# Designing a nanobody against a bacterial methylated-DNA--[protein]-cysteine S-methyltransferase

Target sequence: MVPPASEYKNLTPFQRRVYETVLLIRPGEVRSYKWVAKKAGFPGAHRAVGQALKRNPYIGIVPCHRVIKNDGSLGGFAKGEGAKRKLLKREGVDVK

Starting nanobody, numbered sequentially along the chain: EVQLVESGGGLVEAGGSLRLSCVASGLSTLILSMAWFRQVPGQEREFVSHISPDGSSTYYADSVKGRFTISRDNAKNAMYLQMNELKPDDTAVYYCAAGMPPEDGVDIASEYTFWGQGTQVTVSS

Folding the sequences together gives this model.
């Protein structure tokens, strides 16, 4: 489902680059927040990548669940970690 | 990997028509704007047409208004350009592009992230 046009108009250039970058990550693959930041053209901005993915208005289309910490862990203990792990497991990825 | 593949180019007499297609693979274009650009060798890419993700908003360069129609089929991950009343000045390589340009930058090539390899359109007089 495509979000309303008002949400498109409110995306920052940073958010646009991040969401486009995450679209490159295929099912069964994961990438780090650091990788996403660098690939999007903002090396070092990995915490800001995390915030952009939390605000992702394209749930189910932009696969933010495929972005994890550089050490292989999920990236925090927010309420979404259980759902994130389940989605990754469906794609054949086990993350501790 | 991501590929945008154009097809439908060719040689056509002035006044004729062609229909270009662009199909994406390795990337869902559902949330992306899509556009056609064209290029004559030795010149910069020129904007042709833009279509919003849901297809509700279209925009055309003045040189093609009324002759070209952009459309998309999100179920097929595809975009099209119907080109009618073709002129020799329309001769170029036509490129498919996809991205998330700002509303005031839909005609700016650098605002599009994903690009096809191009298809040649040649219009003879």
């Amino acid at each position: 489902m495509v979000p309303p046009a008002s949400e498109y108009k409110n995306l920052t250039p940073f958010q646009r680059r991040v969401y486009e970058t995450v679209l490159l990550i295929r099912p069964g693959e994961v990438r780090s927040y650091k990788w996403v930041a660098k690939k999007a053209g903002f090396p070092g901005a990995h915490r800001a990548v995390g915030q952009a993915l939390k605000r992702n208005p394209y749930i189910g289309i932009v696969p933010c669940h495929r972005v994890i910490k550089n050490d292989g862990s999920l990236g925090g203990f927010a309420k979404g970690e259980g759902a994130k792990r389940k989605l990754l497991k469906r794609e054949g990825v086990d993350v501790k | 990997e991501v590929q945008l593949v154009e097809s439908g180019g060719g040689l056509v007499e002035a006044g004729g028509s062609l229909r270009l297609s662009c199909v994406a693979s390795g990337l869902s274009t559902l949330i992306l704007s899509m556009a056609w650009f064209r290029q004559v060798p030795g010149q910069e890419r020129e904007f042709v047409s833009h279509i919003s993700p849901d297809g509700s908003s279209t925009y055309y360069a003045d040189s093609v208004k009324g002759r070209f129609t952009i459309s998309r089929d999100n179920a097929k991950n595809a975009m099209y350009l119907q080109m009618n009343e073709l002129k020799p000045d329309d001769t170029a390589v036509y490129y498919c592009a996809a991205g998330m340009p700002p509303e005031d930058g839909v005609d700016i090539a650098s605002e599009y992230t994903f690009w096809g390899q191009g298809t040649q359109v040649t219009v003879s007089s």

All structures and changes in binding described here come from computational prediction, and none has been observed in an experiment.

## CDR3 and the target's Tyr8, Lys9 and Arg16

The starting nanobody is our first baseline, the design a candidate must beat to replace it. Its Glu103 forms a salt bridge with target Lys9, while Thr29 and Val106 make no lasting contact. What happens with T29I, E103I and V106P?

Prediction: The modelled interaction is about as strong as before, so the baseline stays. Ile103 rests against target Pro13 and Arg16, and binder Pro101 gains target Tyr8. Nonpolar contact may make up for the lost salt bridge.

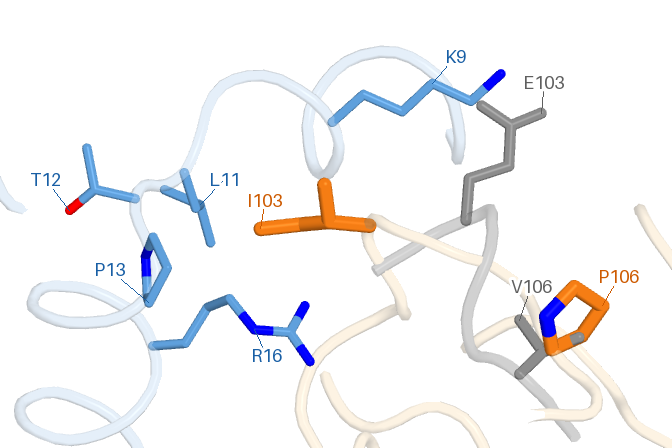
E103I and V106P with target Lys9, Pro13 and Arg16; in close-ups, old side chains are gray, new ones orange and target residues blue. Dashes in these pictures mark polar contacts in a single prediction; some don't hold up in repeat predictions, and the text doesn't count them.

The backbone of binder Pro101 hydrogen-bonds to target Arg16. What if P101V accompanies E103I, which removes the salt bridge to target Lys9?

Prediction: The pair is predicted to boost binding and becomes the baseline. Both new residues only graze the target, and binder Leu30 loses target Ile61. However, binder Ile31 gains a backbone hydrogen bond to target Tyr8, Met100 reaches target Tyr19, and framework Val2 meets target Leu24. Replacing a rigid proline may let the loops settle differently, though neither substitution is tested alone.

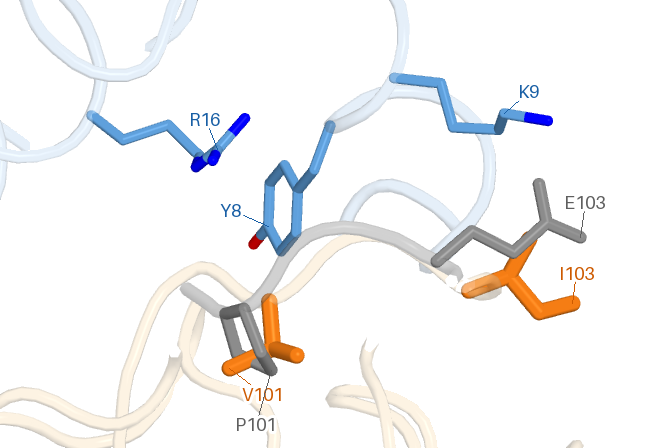
P101V and E103I beside target Tyr8, Lys9 and Arg16.

Binder Pro102 lies against target Lys9 and Arg16. How does P102L fare?

Prediction: The modelled interaction gets stronger, and Leu102 is carried forward. It keeps those neighbors and adds target Tyr8. Binder Ser33 gains a backbone hydrogen bond to Tyr8 and Leu30 recovers target Ile61, although binder Glu111 loses a salt bridge to Arg16. Leucine probably has the reach and shape to fit between the aromatic ring and the carbon stems of the two basic residues.

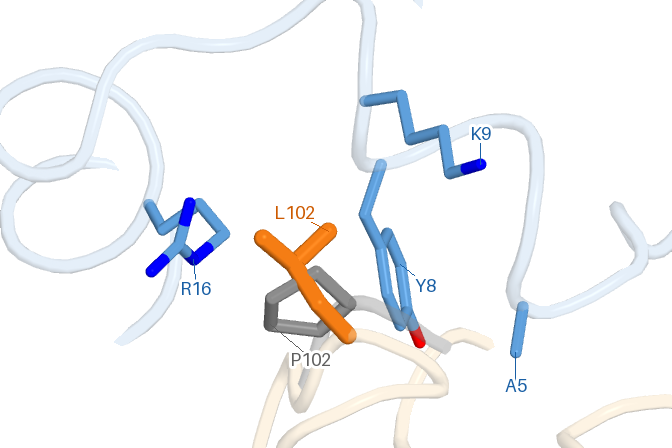
P102L among target Ala5, Tyr8, Lys9 and Arg16.

Binder Leu32, in CDR1, touches target Leu23, while Leu102 spans target Tyr8, Lys9 and Arg16. What do L32F and L102I do?

Prediction: They are predicted to diminish binding, and both are dropped. Phe32 keeps Leu23 and adds target Glu20, but Ile102 retains only Tyr8, and binder Leu30 slips off target Ile61. Isoleucine branches closer to the backbone than leucine and may fit less well, though Phe32 could share the blame.

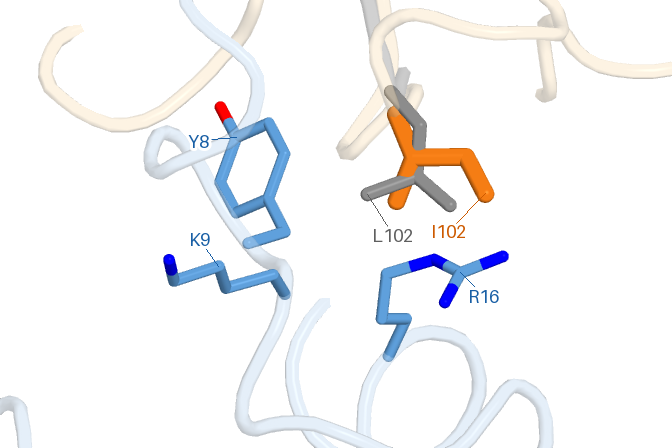
L102I with target Tyr8, Lys9 and Arg16.

## CDR1, CDR2 and the target's N-terminal loop

Binder Ser28 brushes target Leu23, Thr29 has no stable partner, and Pro53 in CDR2 sits against target Ala5 and Tyr8. What follows from S28D, T29I and P53S?

Prediction: A stronger modelled interaction makes this candidate the baseline. Ser53 hydrogen-bonds to target Glu7, including through the backbone, while binder Leu30 loses target Val2. Asp28 and Ile29 add no contacts. Serine is the likeliest contributor, since it offers a hydroxyl and a backbone NH that proline lacks, but the three substitutions are not separated.

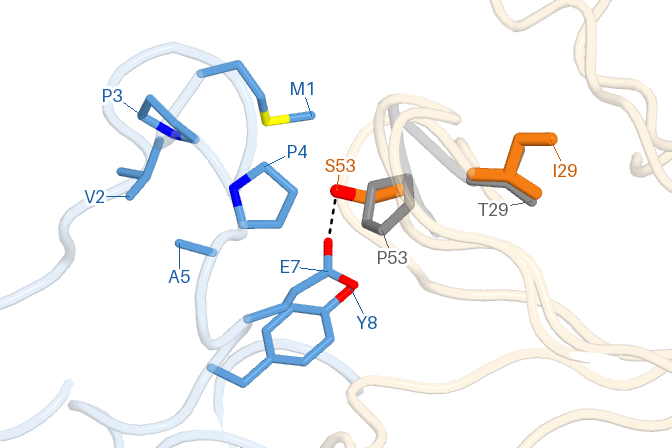
P53S and T29I with target residues including Ala5, Glu7 and Tyr8.

## The hydrophobic patch around target Leu23, Tyr58 and Ile61

Binder Ile31 nestles against target Leu23, Tyr58 and Ile61, with a backbone hydrogen bond to Tyr8. Binder Phe114 covers target Glu20 and Leu24. What is the effect of I31F and F114Y?

Prediction: The modelled interaction gets much weaker, and the baseline stands. The candidate cannot be placed reliably, so there are no contacts to read. A ring may be too bulky at position 31, or the added hydroxyl unwelcome at 114.

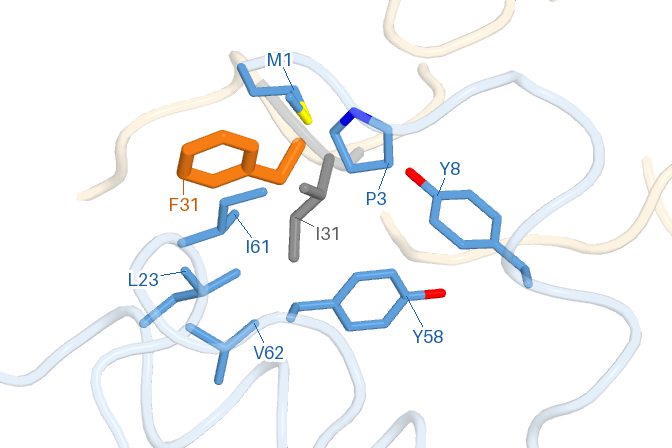
I31F with target Tyr8, Leu23, Tyr58 and Ile61.

Binder Met100 touches target Tyr8, Arg16, Tyr19, Glu20 and Tyr58, with backbone hydrogen bonds to Arg16 and Glu20. Binder Gly26 skims target Leu23 and Arg26, and Ile31 occupies the hydrophobic patch. What about G26E, I31D and M100L?

Prediction: This set is predicted to diminish binding sharply and is discarded. No dependable binding arrangement emerges. Burying aspartate's charge among nonpolar residues is a plausible cost, and branched leucine may not follow methionine's path.

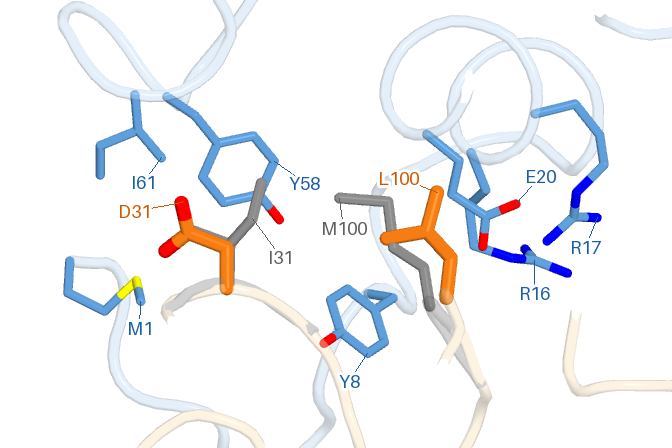
M100L and I31D, overlaid on the baseline's pose, with target Tyr8, Arg16, Glu20, Tyr58 and Ile61.

Binder Leu27 contacts target Leu23, Leu30 contacts target Ile61, and Leu102 lies along target Tyr8, Lys9 and Arg16. How does the interface respond to L27M, L30F and L102R?

Prediction: The modelled interaction gets far weaker, so the leucines remain. Each new residue keeps its predecessor's partners, and binder Glu111 even regains its salt bridge to target Arg16. But Arg102 brings a positive charge close to that same arginine. Repulsion is a likely cause, although the CDR1 substitutions may contribute.

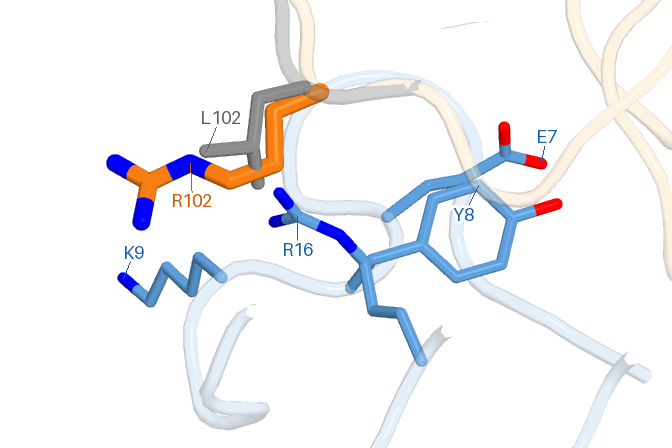
L102R beside target Glu7, Tyr8, Lys9 and Arg16.

Binder Leu30 and Leu32 lean on target Ile61 and Leu23, respectively. What comes of L30W and L32R?

Prediction: A large loss of binding is predicted, and neither is kept. The candidate's position on the target is uncertain. Tryptophan may crowd Ile61, while arginine puts a charged group where leucine met a nonpolar partner.

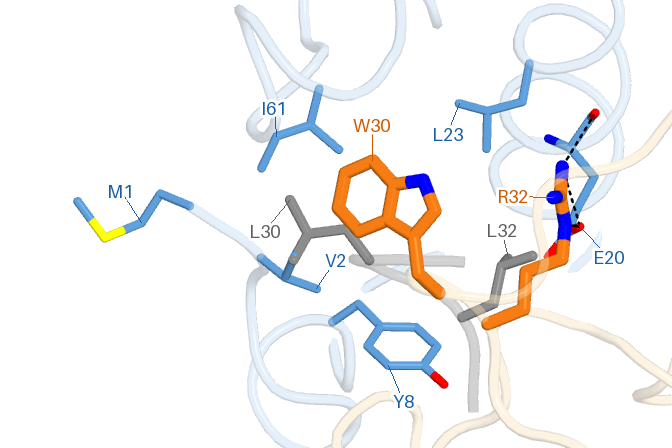
L30W and L32R with target Glu20, Leu23 and Ile61.

## Around target Glu7, Tyr8 and Glu20

Binder Leu30 touches target Ile61, Ser53 hydrogen-bonds to target Glu7, and Leu102 contacts target Tyr8, Lys9 and Arg16. Where do L30R, S53P and L102Q lead?

Prediction: The modelled interaction gets weaker, leaving the baseline in place. Arg30 still reaches Ile61, but Pro53 and Gln102 make only glancing contact, and the nanobody shifts. Binder His50 and Ser52 pick up Tyr8, with Ser52 also meeting Glu7, while Ile31, Ser33 and Met100 lose their hold on Tyr8. The new contacts apparently do not repay the losses.

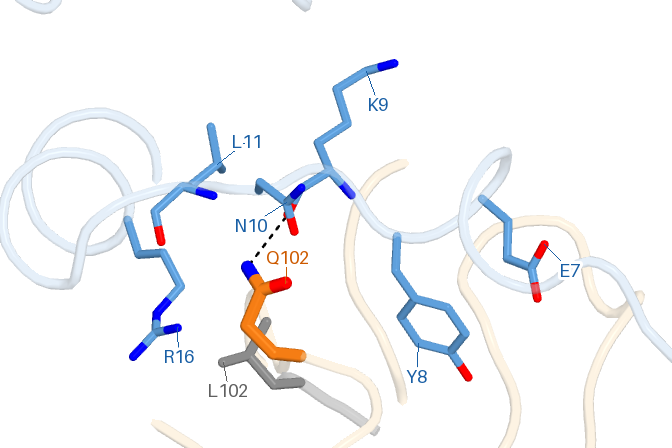
L102Q with target Tyr8, Lys9, Asn10, Leu11 and Arg16.

Binder Thr113 touches and hydrogen-bonds to target Glu20, while Ser53 bonds to target Glu7. What do S53M and T113H bring?

Prediction: The pair is predicted to diminish binding and is set aside. Met53 keeps the backbone bond and rests against Glu7 and target Tyr8, while His113 touches and hydrogen-bonds to target Arg17 as well as Glu20. Losing serine's hydroxyl may matter, but the contacts do not clearly explain the decline.

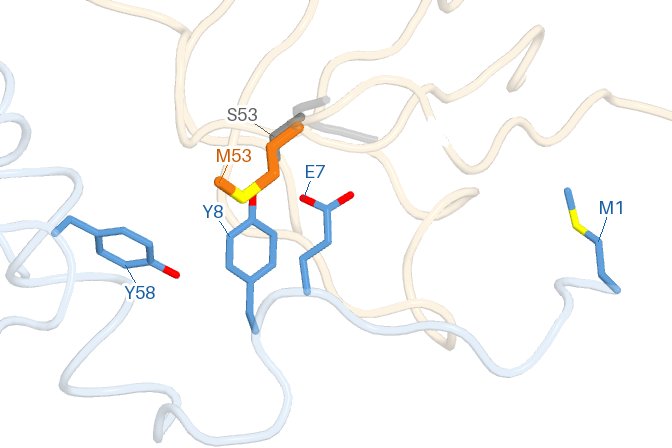
S53M with target Met1, Glu7, Tyr8 and Tyr58.

## CDR1 along target Leu23

Binder Leu32 sits against target Leu23. What does L32W do alone?

Prediction: The modelled interaction gets much weaker, with no trustworthy placement, and Leu32 stays. Here the loss belongs to one substitution. Tryptophan is probably too large for the space, which would fit the earlier decline in the candidate carrying Phe32.

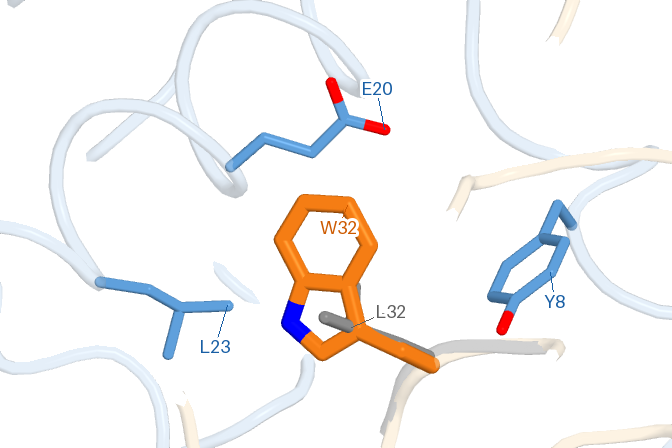
L32W, overlaid on the baseline's pose, with target Tyr8, Glu20 and Leu23.

Binder Ile31 contacts target Leu23, Tyr58 and Ile61, and Ser53 bonds to target Glu7. I31V removes a carbon from one, and S53T adds a carbon to the other. What is the result?

Prediction: These small changes are predicted to diminish binding greatly and are not adopted. Val31 keeps the backbone bond to target Tyr8 but no longer reaches Tyr58. Thr53 loses Glu7 despite having a hydroxyl, and only skims target Pro3, Pro4, Ala5 and Tyr8. Both sites seem sensitive to exact shape, though their shares of the loss are unknown.

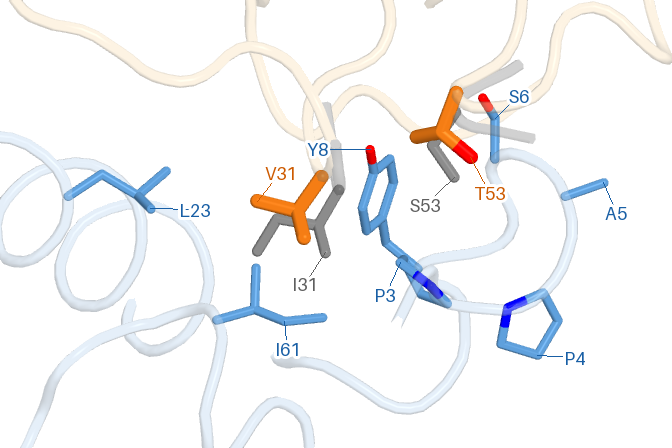
I31V and S53T with target residues including Ala5, Tyr8, Leu23 and Ile61.

Binder Leu27 and Leu32 both touch target Leu23. How do L27F and L32G play out?

Prediction: Modelled binding falls steeply, and the baseline is unchanged. No reliable complex is predicted. Glycine removes a nonpolar side chain and may loosen CDR1, while phenylalanine may fit poorly at 27.

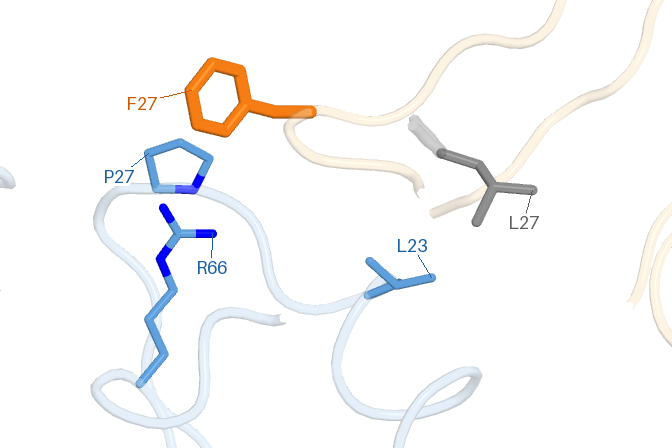
L27F, overlaid on the baseline's pose, with target Leu23, Pro27 and Arg66.

Binder Leu30 and Ile31 share target Ile61, and Ile31 and Met100 share target Tyr58. What happens under L30M, I31L and M100N?

Prediction: The modelled interaction gets far weaker, and all three are rejected. The binding arrangement is unresolved. Short, polar asparagine is unlikely to replace methionine's broad nonpolar contact, and leucine may not reproduce isoleucine's fit.

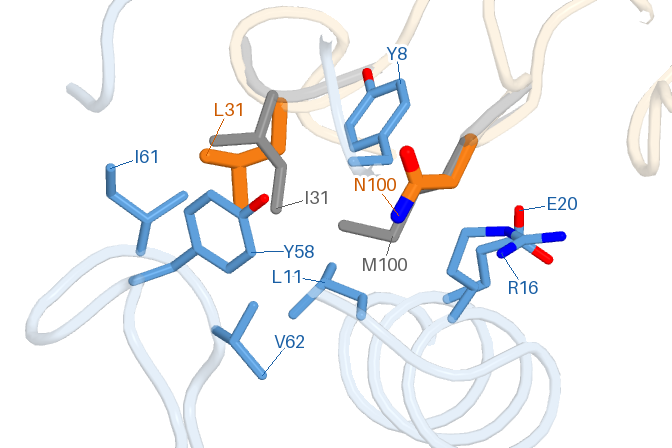
M100N and I31L, overlaid on the baseline's pose, with target Tyr8, Arg16, Glu20, Tyr58 and Ile61.

## CDR2 and CDR1 near target Glu7 and Ile61

Binder Ser52 makes only light contact with target Glu7. What does S52N do?

Prediction: Modelled binding is essentially unchanged, so the baseline keeps serine. Asn52 is just as loosely associated with Glu7, suggesting that this position contributes little.

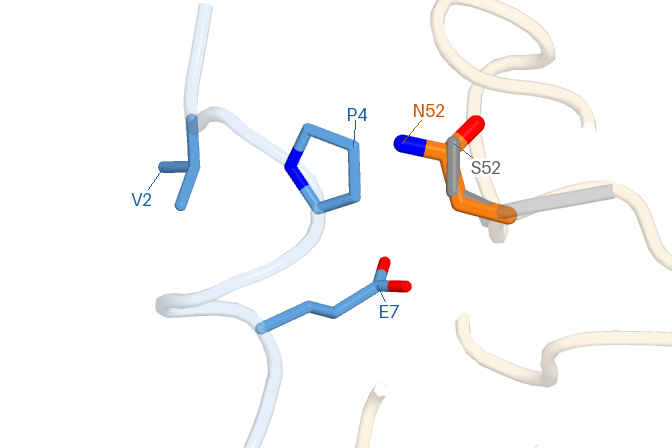
S52N near target Val2, Pro4 and Glu7.

Next door, binder Ser53 hydrogen-bonds to target Glu7. How does S53H compare?

Prediction: This substitution is predicted to diminish binding, and Ser53 is retained. His53 rests against target Ala5 and makes no bond to Glu7. Because nothing else is substituted, this is the clearest sign that serine suits the site, probably by being small enough to bond with the glutamate.

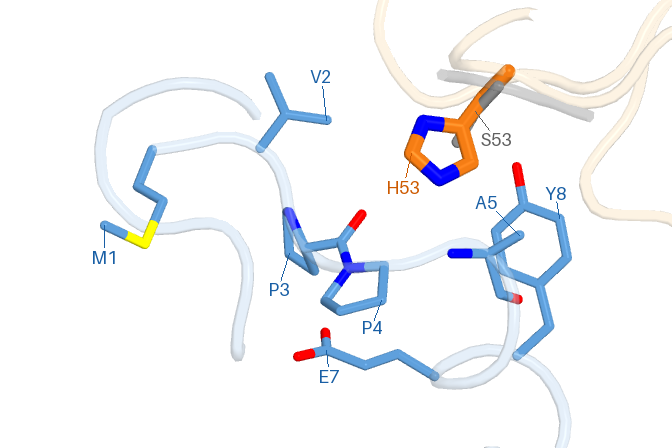
S53H with target residues including Ala5, Glu7 and Tyr8.

Binder Leu30 lies on target Ile61, and Ser53 is bonded to target Glu7. What do L30R and S53P do with Leu102 left in place?

Prediction: The modelled interaction again gets weaker, and the baseline holds. Arg30 keeps Ile61, while Pro53 trades the Glu7 bonds for contact with target Tyr8, a likely cost. The earlier shift of the nanobody does not recur, which links that movement to the added L102Q.

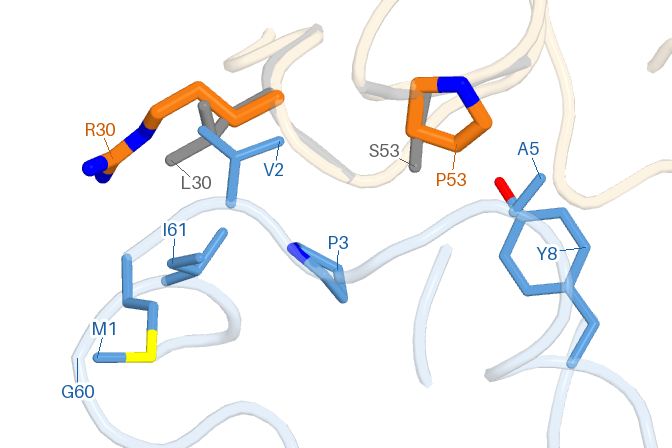
S53P and L30R with target Ala5, Tyr8 and Ile61.

Binder Ile31 sits among target Leu23, Tyr58 and Ile61, and Thr113 hydrogen-bonds to target Glu20. What do I31Y and T113Y yield?

Prediction: They are predicted to diminish binding severely and are not carried forward. The candidate has no well-defined position on the target. Tyrosine may overfill the space at 31, as suspected for phenylalanine, though Tyr113 may also interfere.

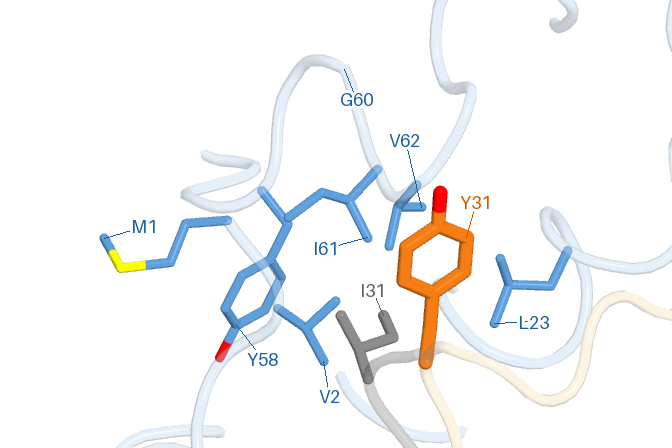
I31Y with target Leu23, Tyr58, Ile61 and Val62.

## What the target asks of a binder

The best design carries S28D, T29I, P53S, P101V, P102L and E103I. Its modelled interaction is much stronger than the starting nanobody's, and its predicted interface is of moderate confidence.

Final sequence: EVQLVESGGGLVEAGGSLRLSCVASGLDILILSMAWFRQVPGQEREFVSHISSDGSSTYYADSVKGRFTISRDNAKNAMYLQMNELKPDDTAVYYCAAGMVLIDGVDIASEYTFWGQGTQVTVSS

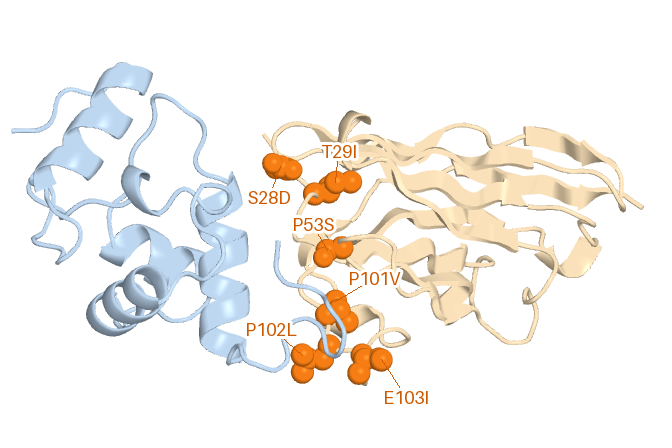
The final complex, with the target in pale blue, the binder in pale orange and side chains that differ from the start as orange spheres.

The predictions favor medium-sized aliphatic side chains in CDR1: Leu27 and Leu32 against target Leu23, Leu30 against target Ile61, and Ile31 against both and Tyr58. Every candidate that replaces Ile31 has much weaker predicted binding, although each also carries other substitutions. The backbones of binder Ile31 and Ser33 hydrogen-bond to target Tyr8.

In CDR3, the predictions favor a long, flexible Met100 spanning target Tyr8, Arg16, Tyr19, Glu20 and Tyr58, and an uncharged Leu102 along target Tyr8, Lys9 and Arg16. Binder Thr113 supplies a hydrogen bond to target Glu20, while Phe114 and framework Val2 cover target Leu24. In CDR2, they favor a small, polar Ser53 facing target Glu7. The starting salt bridge to target Lys9 appears dispensable.

The predictions argue against bulky rings or charges in the CDR1 hydrophobic patch, a positive charge at 102 beside target Arg16, and replacements at 53 that give up serine's bonds to Glu7. Overall, they favor a close fit over simply touching more of the target.